# Tuning a nanobody against the toxin RelE

The target is RelE from Bacteroidota, the toxin of a toxin–antitoxin addiction module; the sequence may cover just one domain.

Target sequence: MLIKDFKLIHTDFVKKLVNTELYEMRVSVGTNEYRSILFSIDHENIIEATQVVILNGFLKKSTKDYNKQIKKAEKILNNLES

Starting binder, a 123-residue nanobody: QVQLQESGGGLVQAGGSLRLSCTTSGLTSNGYVLSWFRQAPGEEREFVGAILRRTGLTDYADSVKGRFTISRDNAKNTFYLQMNSLKTEDTAVYYCAAIRIRDARDGRFKRYWGQGTQVTVSS

Predicted complex (target, then binder):
């Protein structure tokens, strides 16, 4: 879990998750496609954000595993904000 | 209301060390990101580093990694910036800041700022 200072270059690698201010960012490393669940702390528009909190990262294996990882990210966030 | 106040700024020779403190009040929970920023004359305010109040996890700008360390003492409502191996390029006004994670989650991006403390690094 990290607070990162970064600038998004291309919106196709980031999408907003339904019913939440959380985003998924895709990162390809070799033949693997990793996903990170994150939210902005400095801008409502994720493209303009310079600081984000990365909640978790995972290798996408299946739709079931993906949903499990989203639930883990939401649990982490709920704990952090309390 | 959240209030922040920096202390510990001053004049220091290159290669030296300095510790800044940020005393906070009005933090209603551990759900905050606590940060240091700096601003040199004629430049935009620049992120230095941050700490999650709940966990103590830190991250830093590349320009200060390995030289600066952020810590916190929640019992004293204070967090710190330890600056080592100072360079003249580190000369700036240093600001502490806080943002409530729940507010950011809800699209409210109000960051609370201190007044700033001057750090001057001479050669």
């Amino acid at each position: 879990m990290l607070i990162k200072d970064f600038k998004l270059i291309h919106t196709d690698f980031v999408k907003k998750l339904v019913n939440t201010e959380l985003y998924e960012m895709r990162v390809s490393v070799g033949t693997n496609e990793y996903r990170s669940i994150l939210f902005s702390i400095d801008h409502e528009n994720i493209i303009e954000a310079t600081q984000v909190v990365i909640l978790n990262g995972f290798l996408k294996k299946s739709t079931k595993d993906y949903n499990k990882q989203i639930k883990k990210a939401e649990k982490i966030l709920n704990n952090l904000e309390s | 209301q959240v209030q922040l106040q920096e202390s510990g700024g001053g004049l220091v020779q290159a290669g030296g060390s300095l510790r800044l403190s940020c005393t906070t009040s009005g933090l209603t929970s551990n759900g905050y990101v606590l940060s240091w920023f700096r601003q040199a004359p004629g430049e935009e305010r620049e992120f230095v580093g941050a700490i999650l109040r709940r966990t103590g996890l830190t991250d830093y700008a590349d320009s200060v990694k390995g030289r600066f360390t952020i810590s916190r003492d929640n019992a004293k409502n204070t967090f710190y910036l330890q600056m080592n191996s100072l360079k003249t390029e580190d000369t700036a006004v240093y600001y502490c800041a806080a943002i409530r994670i729940r507010d950011a989650r809800d699209g409210r991006f109000k960051r609370y700022w201190g007044q700033g403390t001057q750090v001057t690094v001479s050669s």

The site spans the target's N-terminal stretch (Met1 to Asp5), a strand and loop (Phe39 to Glu44), Gln51, and the C-terminal helix around Leu77 to Glu81. Numbering is sequential along each chain, not by an antibody scheme. All structures and binding effects here are computed predictions, not measurements.

Each trial mutates the nanobody and is compared with the parent, the best design so far.

## 1. What does Arg102Glu/Phe109Val do in CDR3?

Predicted binding is far weaker, with no reliable pose. In the parent, Arg102 forms a salt bridge with target Glu81, and Phe109 lies against target Ile41 to Glu44. Glutamate could repel Glu81 and valine covers less surface, but their effects cannot be separated.

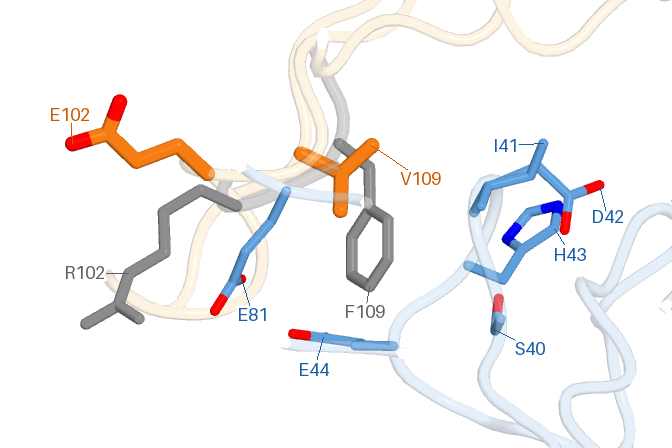
Arg102Glu/Phe109Val overlaid on the parent's pose near target Ile41 to Glu44 and Glu81, with old side chains gray, new ones orange and target residues blue. Throughout, dashed lines are the polar contacts of just the one model drawn; the text counts only contacts that most of the models share.

## 2. How does Ile99Leu/Ile101Thr fare in the same loop?

The variant is much less likely to bind, by the model, which cannot place it confidently. Ile99 originally touches target Ile41, while Ile101 meets Phe39, Leu80 and Glu81. Small, polar threonine may suit that largely greasy patch poorly, though leucine's altered shape could also matter.

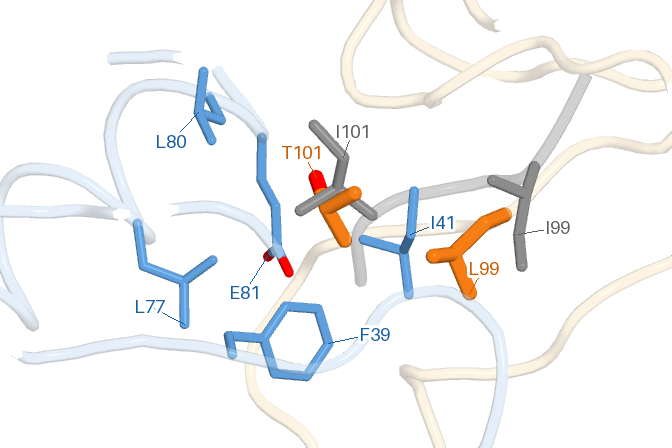
Ile99Leu/Ile101Thr beside target Phe39, Ile41 and Leu80.

## 3. What follows from Ile99Pro/Arg105Tyr in CDR3?

The pair is predicted to be very harmful, leaving the pose uncertain. The parent's Ile99 rests on target Ile41, and its Arg105 contacts Leu77, hydrogen-bonds to Asn78 and pairs with Glu81. Proline may distort the loop, and tyrosine cannot form a salt bridge.

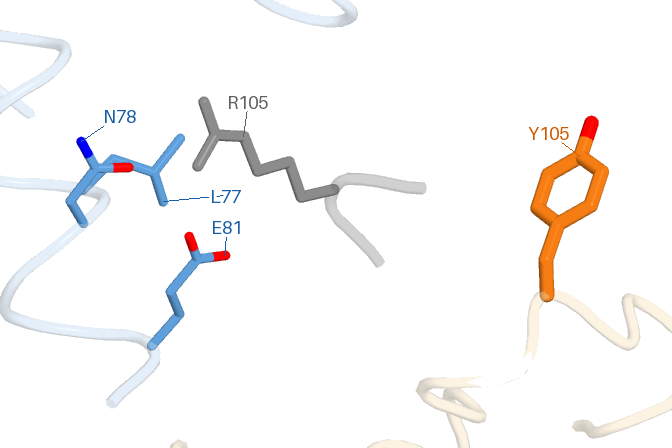
Arg105Tyr overlaid on the parent's pose near target Leu77, Asn78 and Glu81.

## 4. What happens with Asp103Arg alone in CDR3?

Predicted binding becomes much weaker. Asp103 has no consistent target contact, and the variant yields no trustworthy pose, so the contacts offer no explanation.

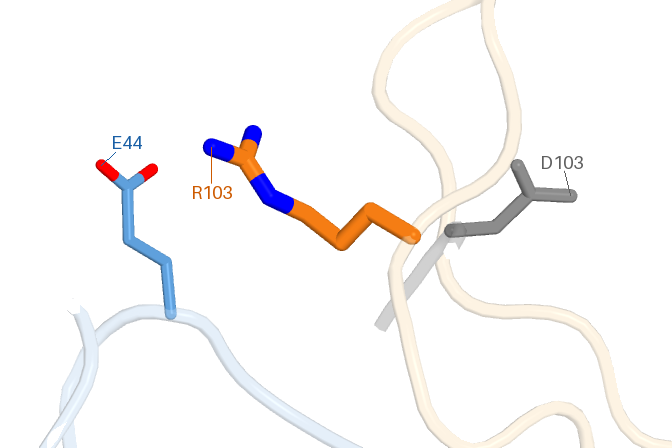
Asp103Arg with target Glu44.

## 5. How does CDR1 take Ser29Leu?

By the model, this variant is less likely to bind. Ser29 only grazes target Glu81 and Ser82, and no dependable pose emerges with leucine. A bulky hydrophobic group may be ill suited to this polar edge.

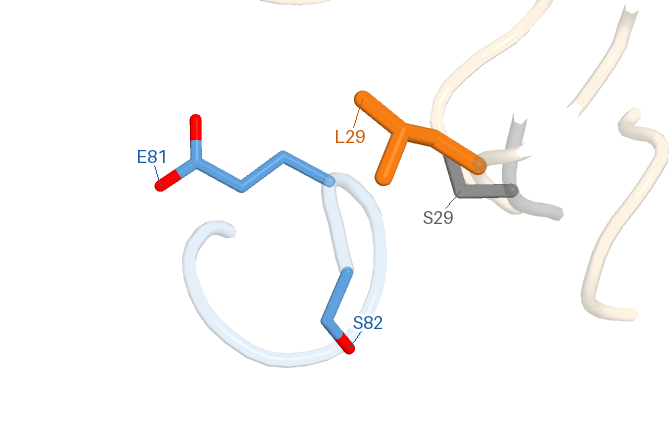
Ser29Leu overlaid on the parent's pose near target Glu81 and Ser82.

## 6. What about Ser29Thr/Asp106Arg, in CDR1 and CDR3?

Predicted binding is stronger, and this becomes the parent. Thr29 brushes target Glu81 and Ser82 as serine did, and position 106 has no lasting contact before or after. Nearby, binder Arg105 gains a salt bridge to target Glu21, and it and Ala104 meet target Phe39 while Ile101 leaves it. Added positive charge may suit this acidic surface, but neither mutation is isolated.

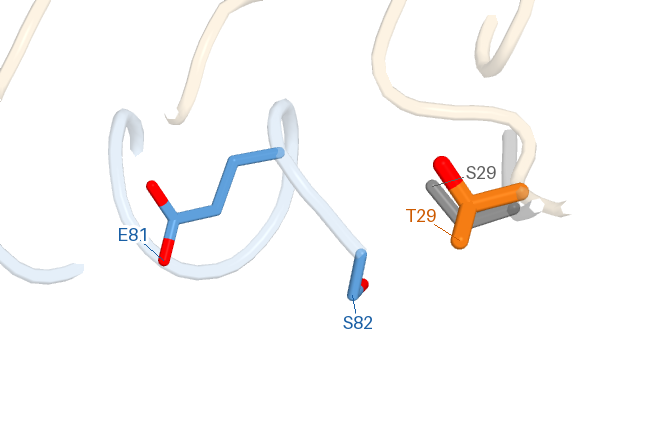
Ser29Thr beside target Glu81 and Ser82.

## 7. What does Arg105Tyr do by itself in CDR3?

It is predicted to be harmful. Arg105 forms salt bridges with target Glu21 and Glu81 and a hydrogen bond with Asn78. Tyrosine keeps contact with Glu21, Phe39 and Leu77, adds Leu22 and hydrogen-bonds to Glu74. These contacts, and new ones from CDR1, apparently do not repay the lost charge pairing.

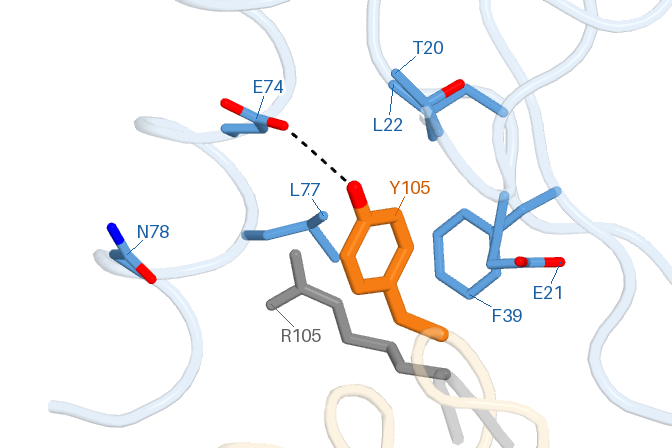
Arg105Tyr among target Glu21, Phe39, Glu74, Leu77 and Asn78.

## 8. How does Phe109Tyr affect CDR3?

The mutation is predicted to be harmless but brings no gain, so the parent stays. Both rings lie against target Ile41, Asp42, His43 and Glu44, suggesting that the hydroxyl fits without adding anything.

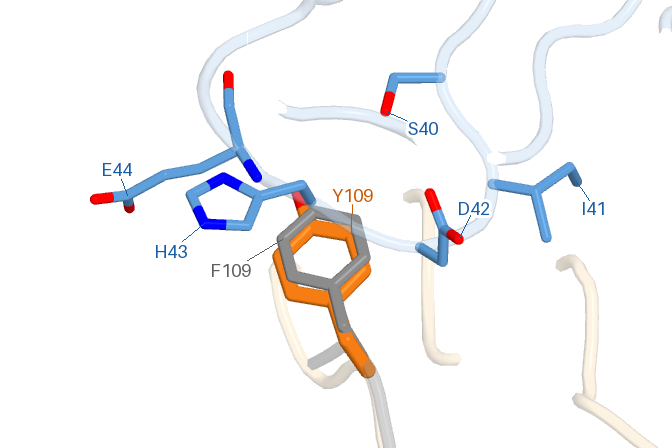
Phe109Tyr against target Ser40 to Glu44.

## 9. What comes of Leu52Ile/Asp103Arg, in CDR2 and CDR3?

Together they are predicted to be helpful, and both are carried forward. Ile52 keeps leucine's contact with target Ile3 but loses Leu80. Where Asp103 had no steady partner, Arg103 lies against target Glu21, Phe39 and Leu77, hydrogen-bonds to Asn78 and forms a salt bridge with Glu81. Binder Ile101 also regains target Phe39.

Arginine's long chain and charged tip plausibly suit this mixed patch. Yet Asp103Arg alone was predicted to be very harmful in trial 4, so any benefit seems to depend on Ile52 or the mutations from trial 6.

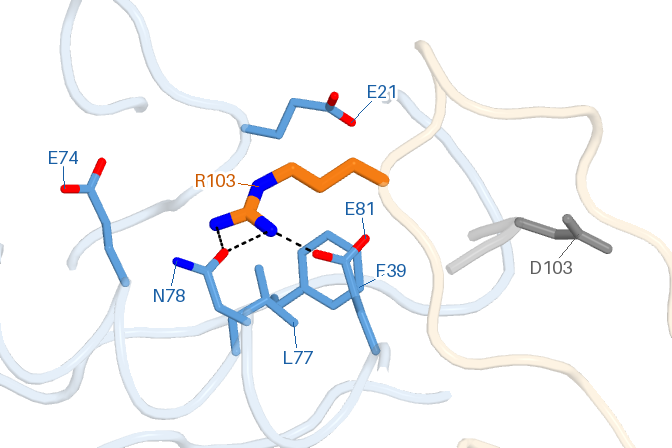
Asp103Arg near target Glu21, Phe39, Leu77, Asn78 and Glu81, with the old binder overlaid on the new pose.

## 10. What is the effect of Arg102Pro in CDR3?

The model makes binding far less likely. Arg102 now only skims target Phe39 and Glu81. Proline sits against Glu21 and Phe39, but the pose shifts: binder Val33 and Ala50 lose target Ile3, and binder Ser35 loses its hydrogen bond to Gln51. Proline's rigid backbone may force this rearrangement.

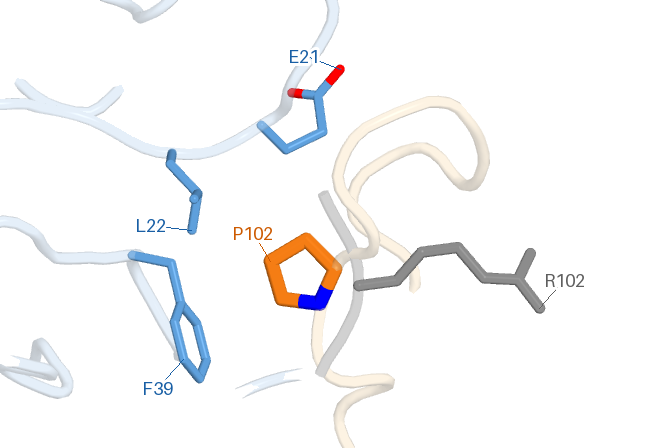
Arg102Pro near target Glu21, Leu22 and Phe39, with the old binder overlaid on the new pose.

## 11. How does Leu57Ile/Phe109Asn fare across CDR2 and CDR3?

Predicted binding is weaker. Ile57 touches target Met1 just as leucine did. Asn109 trades the ring's broad contact along target Ile41 to Glu44 for contact with Asp42 and hydrogen bonds to the Ile41 and Asp42 backbone. Short asparagine may cover too little, though Ile57 could share the cost.

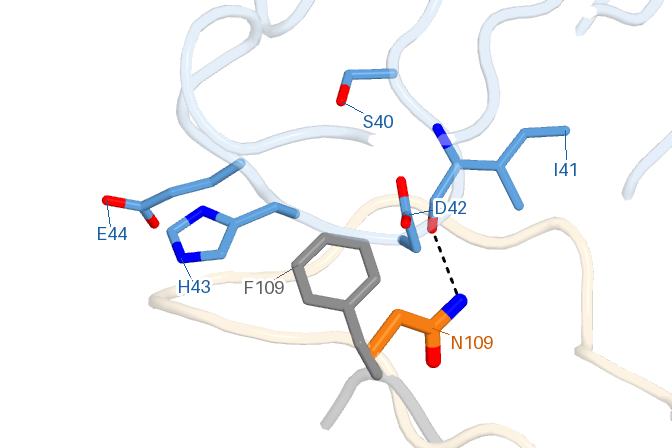
Phe109Asn beside target Ser40 to Glu44.

## 12. What happens when CDR3 carries Arg103Leu/Phe109Leu?

This pair is predicted to be severely harmful, and no convincing pose remains. Leucine cannot reproduce Arg103's bonds to target Asn78 and Glu81, a plausible cause. Replacing Phe109's ring along target Ile41 to Glu44 may also contribute.

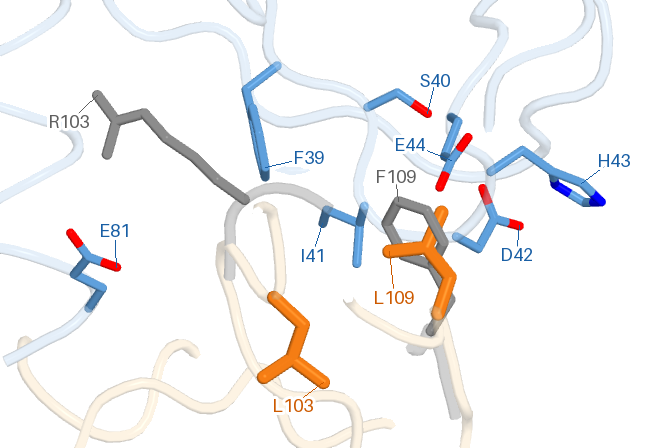
Arg103Leu/Phe109Leu near target Phe39 to Glu44 and Glu81.

## 13. What does Ile101Arg/Arg102Ser do to CDR3?

Binding is much less likely, by the model, with no settled pose. Ile101 nestles against target Phe39 and Leu80, whereas Arg102 makes only glancing contact. A charge in that hydrophobic spot is the likelier problem, echoing the polar replacement in trial 2, though neither trial isolates position 101.

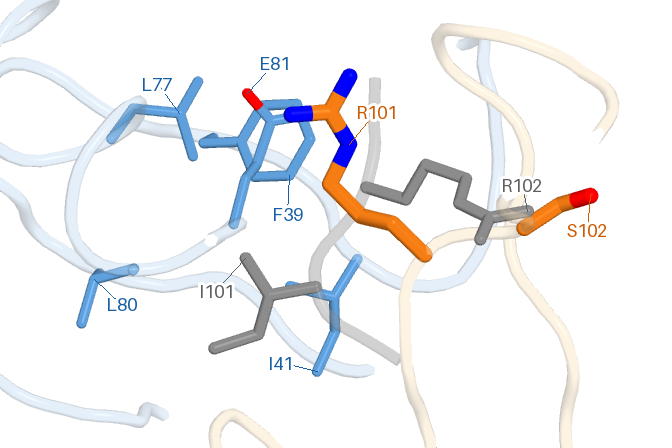
Ile101Arg/Arg102Ser overlaid on the parent's pose near target Phe39, Leu80 and Glu81.

## 14. How does Arg102Thr fare in CDR3?

Predicted binding is stronger, giving a new parent. Like arginine, threonine scarcely reaches target Phe39 and Glu81. Binder Arg108 gains contact with Phe39, while binder Ala104 loses a backbone hydrogen bond to Glu21. The contacts do not clearly explain the gain; threonine may favor a useful loop shape that proline cannot.

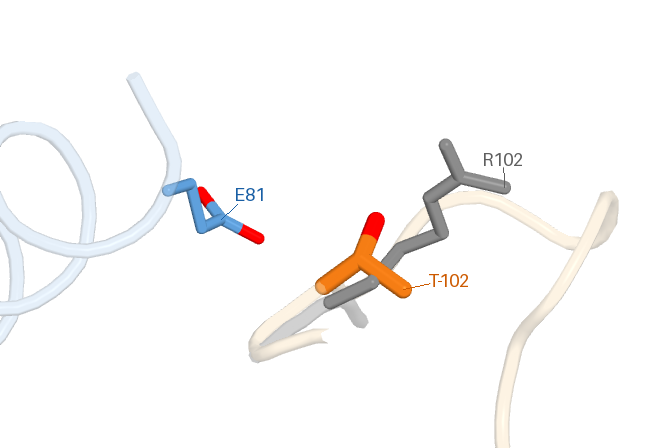
Arg102Thr near target Glu81.

## 15. What follows from Leu57Thr/Phe109Gln, in CDR2 and CDR3?

Predicted binding is about the same, and the parent is kept. Thr57 retains little of leucine's contact with target Met1. Gln109 narrows the ring's footprint to target Asp42, adding a backbone hydrogen bond there. Binder Arg108 leaves target Glu21 and Phe39 for His43, and binder Gly107 bonds to Glu44. Gains and losses seem to balance.

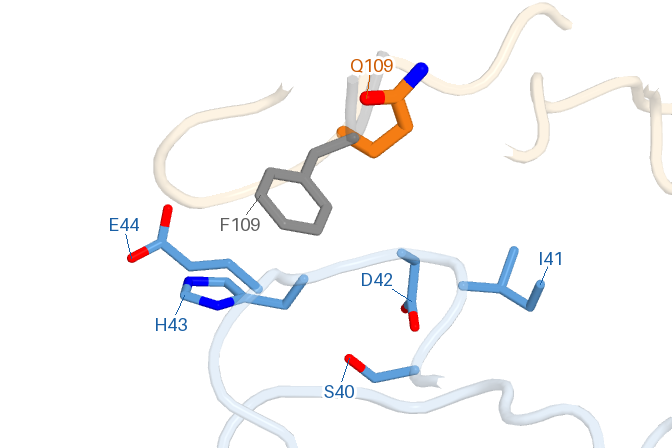
Phe109Gln beside target Ser40 to Glu44.

## 16. What does Arg108Thr do in CDR3?

The variant is less likely to bind, by the model. Arg108 forms a salt bridge with target Glu21 and leans on Phe39, whereas threonine holds no stable contact. Reach and charge probably both matter, although trial 15 suggests that other contacts can compensate.

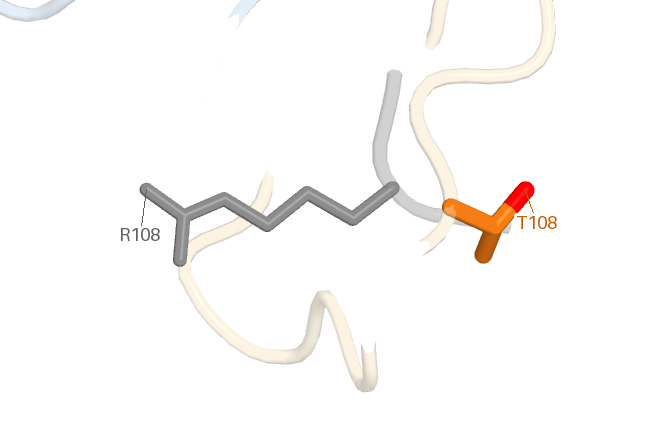
Arg108Thr, with the old binder overlaid on the new pose and no target residue close enough to draw.

## 17. How does Ser35Asn/Phe109Gln fare, in CDR1 and CDR3?

The pair is predicted to be roughly neutral and is not adopted. Ser35's hydrogen bond to target Gln51 fades to a faint touch with asparagine. Gln109 again swaps broad ring contact for Asp42 and its backbone. Binder Arg108 loses target Glu21 and Phe39, but binder Arg105 picks up Phe39 and hydrogen-bonds to Ser40, perhaps compensating.

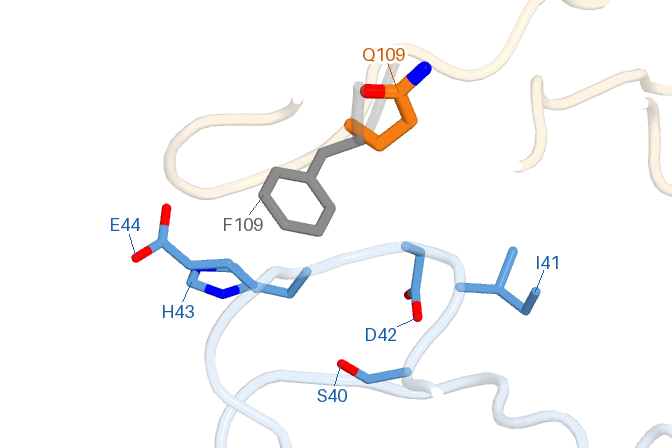
Phe109Gln next to target Ser40 to Glu44.

## 18. What comes of Asn30Trp/Ile99Thr, in CDR1 and CDR3?

Predicted binding is weaker, so the parent stands. Asn30 hardly meets target Ser82, while Trp30 bonds to it backbone to backbone. Thr99 keeps isoleucine's contact with target Ile41 but loses Asp42. Reduced hydrophobic packing or tryptophan's bulk could be responsible.

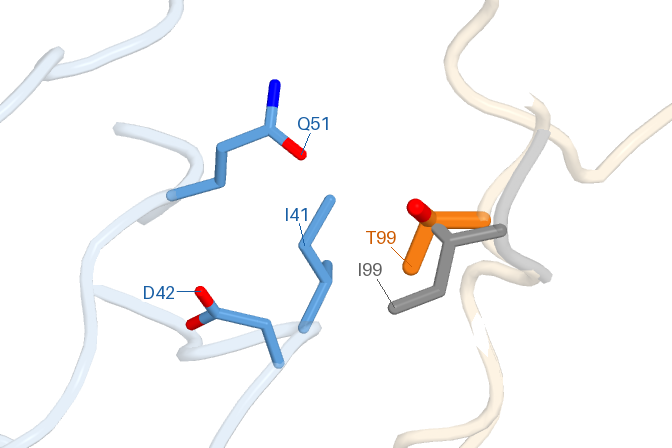
Ile99Thr near target Ile41, Asp42 and Gln51.

## What the target wants from a binder

The best design comes from trial 14 and carries Ser29Thr/Leu52Ile/Arg102Thr/Asp103Arg/Asp106Arg. Its predicted binding is far stronger than the start's, with moderate confidence in the interface.

Final sequence: QVQLQESGGGLVQAGGSLRLSCTTSGLTTNGYVLSWFRQAPGEEREFVGAIIRRTGLTDYADSVKGRFTISRDNAKNTFYLQMNSLKTEDTAVYYCAAIRITRARRGRFKRYWGQGTQVTVSS

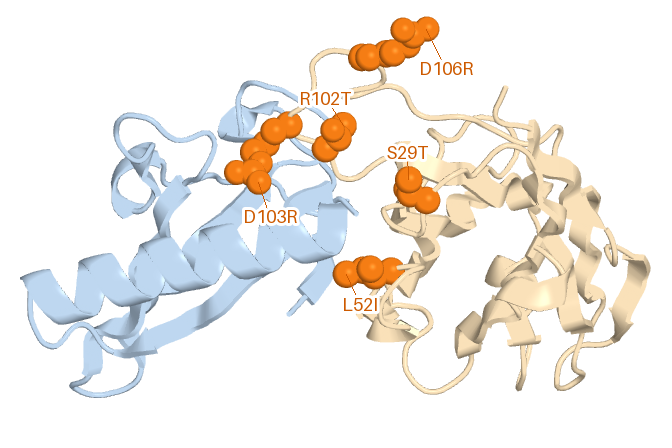
The final complex, with the target pale blue, the binder pale orange and side chains that differ from the start as orange spheres.

The predictions favor hydrophobic packing bordered by positive charge. Binder Val33, Ala50 and Ile52 cover target Ile3, Ile99 meets Ile41, and Ile101 meets Phe39 and Leu80. Every variant replacing Ile99 or Ile101 fares worse, though always with a second mutation.

Arginines suit the target's acidic residues: binder Arg103 pairs with Glu81, Arg108 with Glu21, and Arg111 with Asp42. Arg103 appears useful only in a supportive background. Binder Ser35 and Arg54 add hydrogen bonds to target Gln51 and the backbone of the C-terminal end, respectively.

At binder position 109, phenylalanine or tyrosine covers target Ile41 to Glu44, and glutamine is tolerated as neighboring contacts rearrange. Position 102 favors threonine in the later background. The predictions argue against proline at 102, leucine at 29, and giving up arginine for tyrosine at 105 or threonine at 108.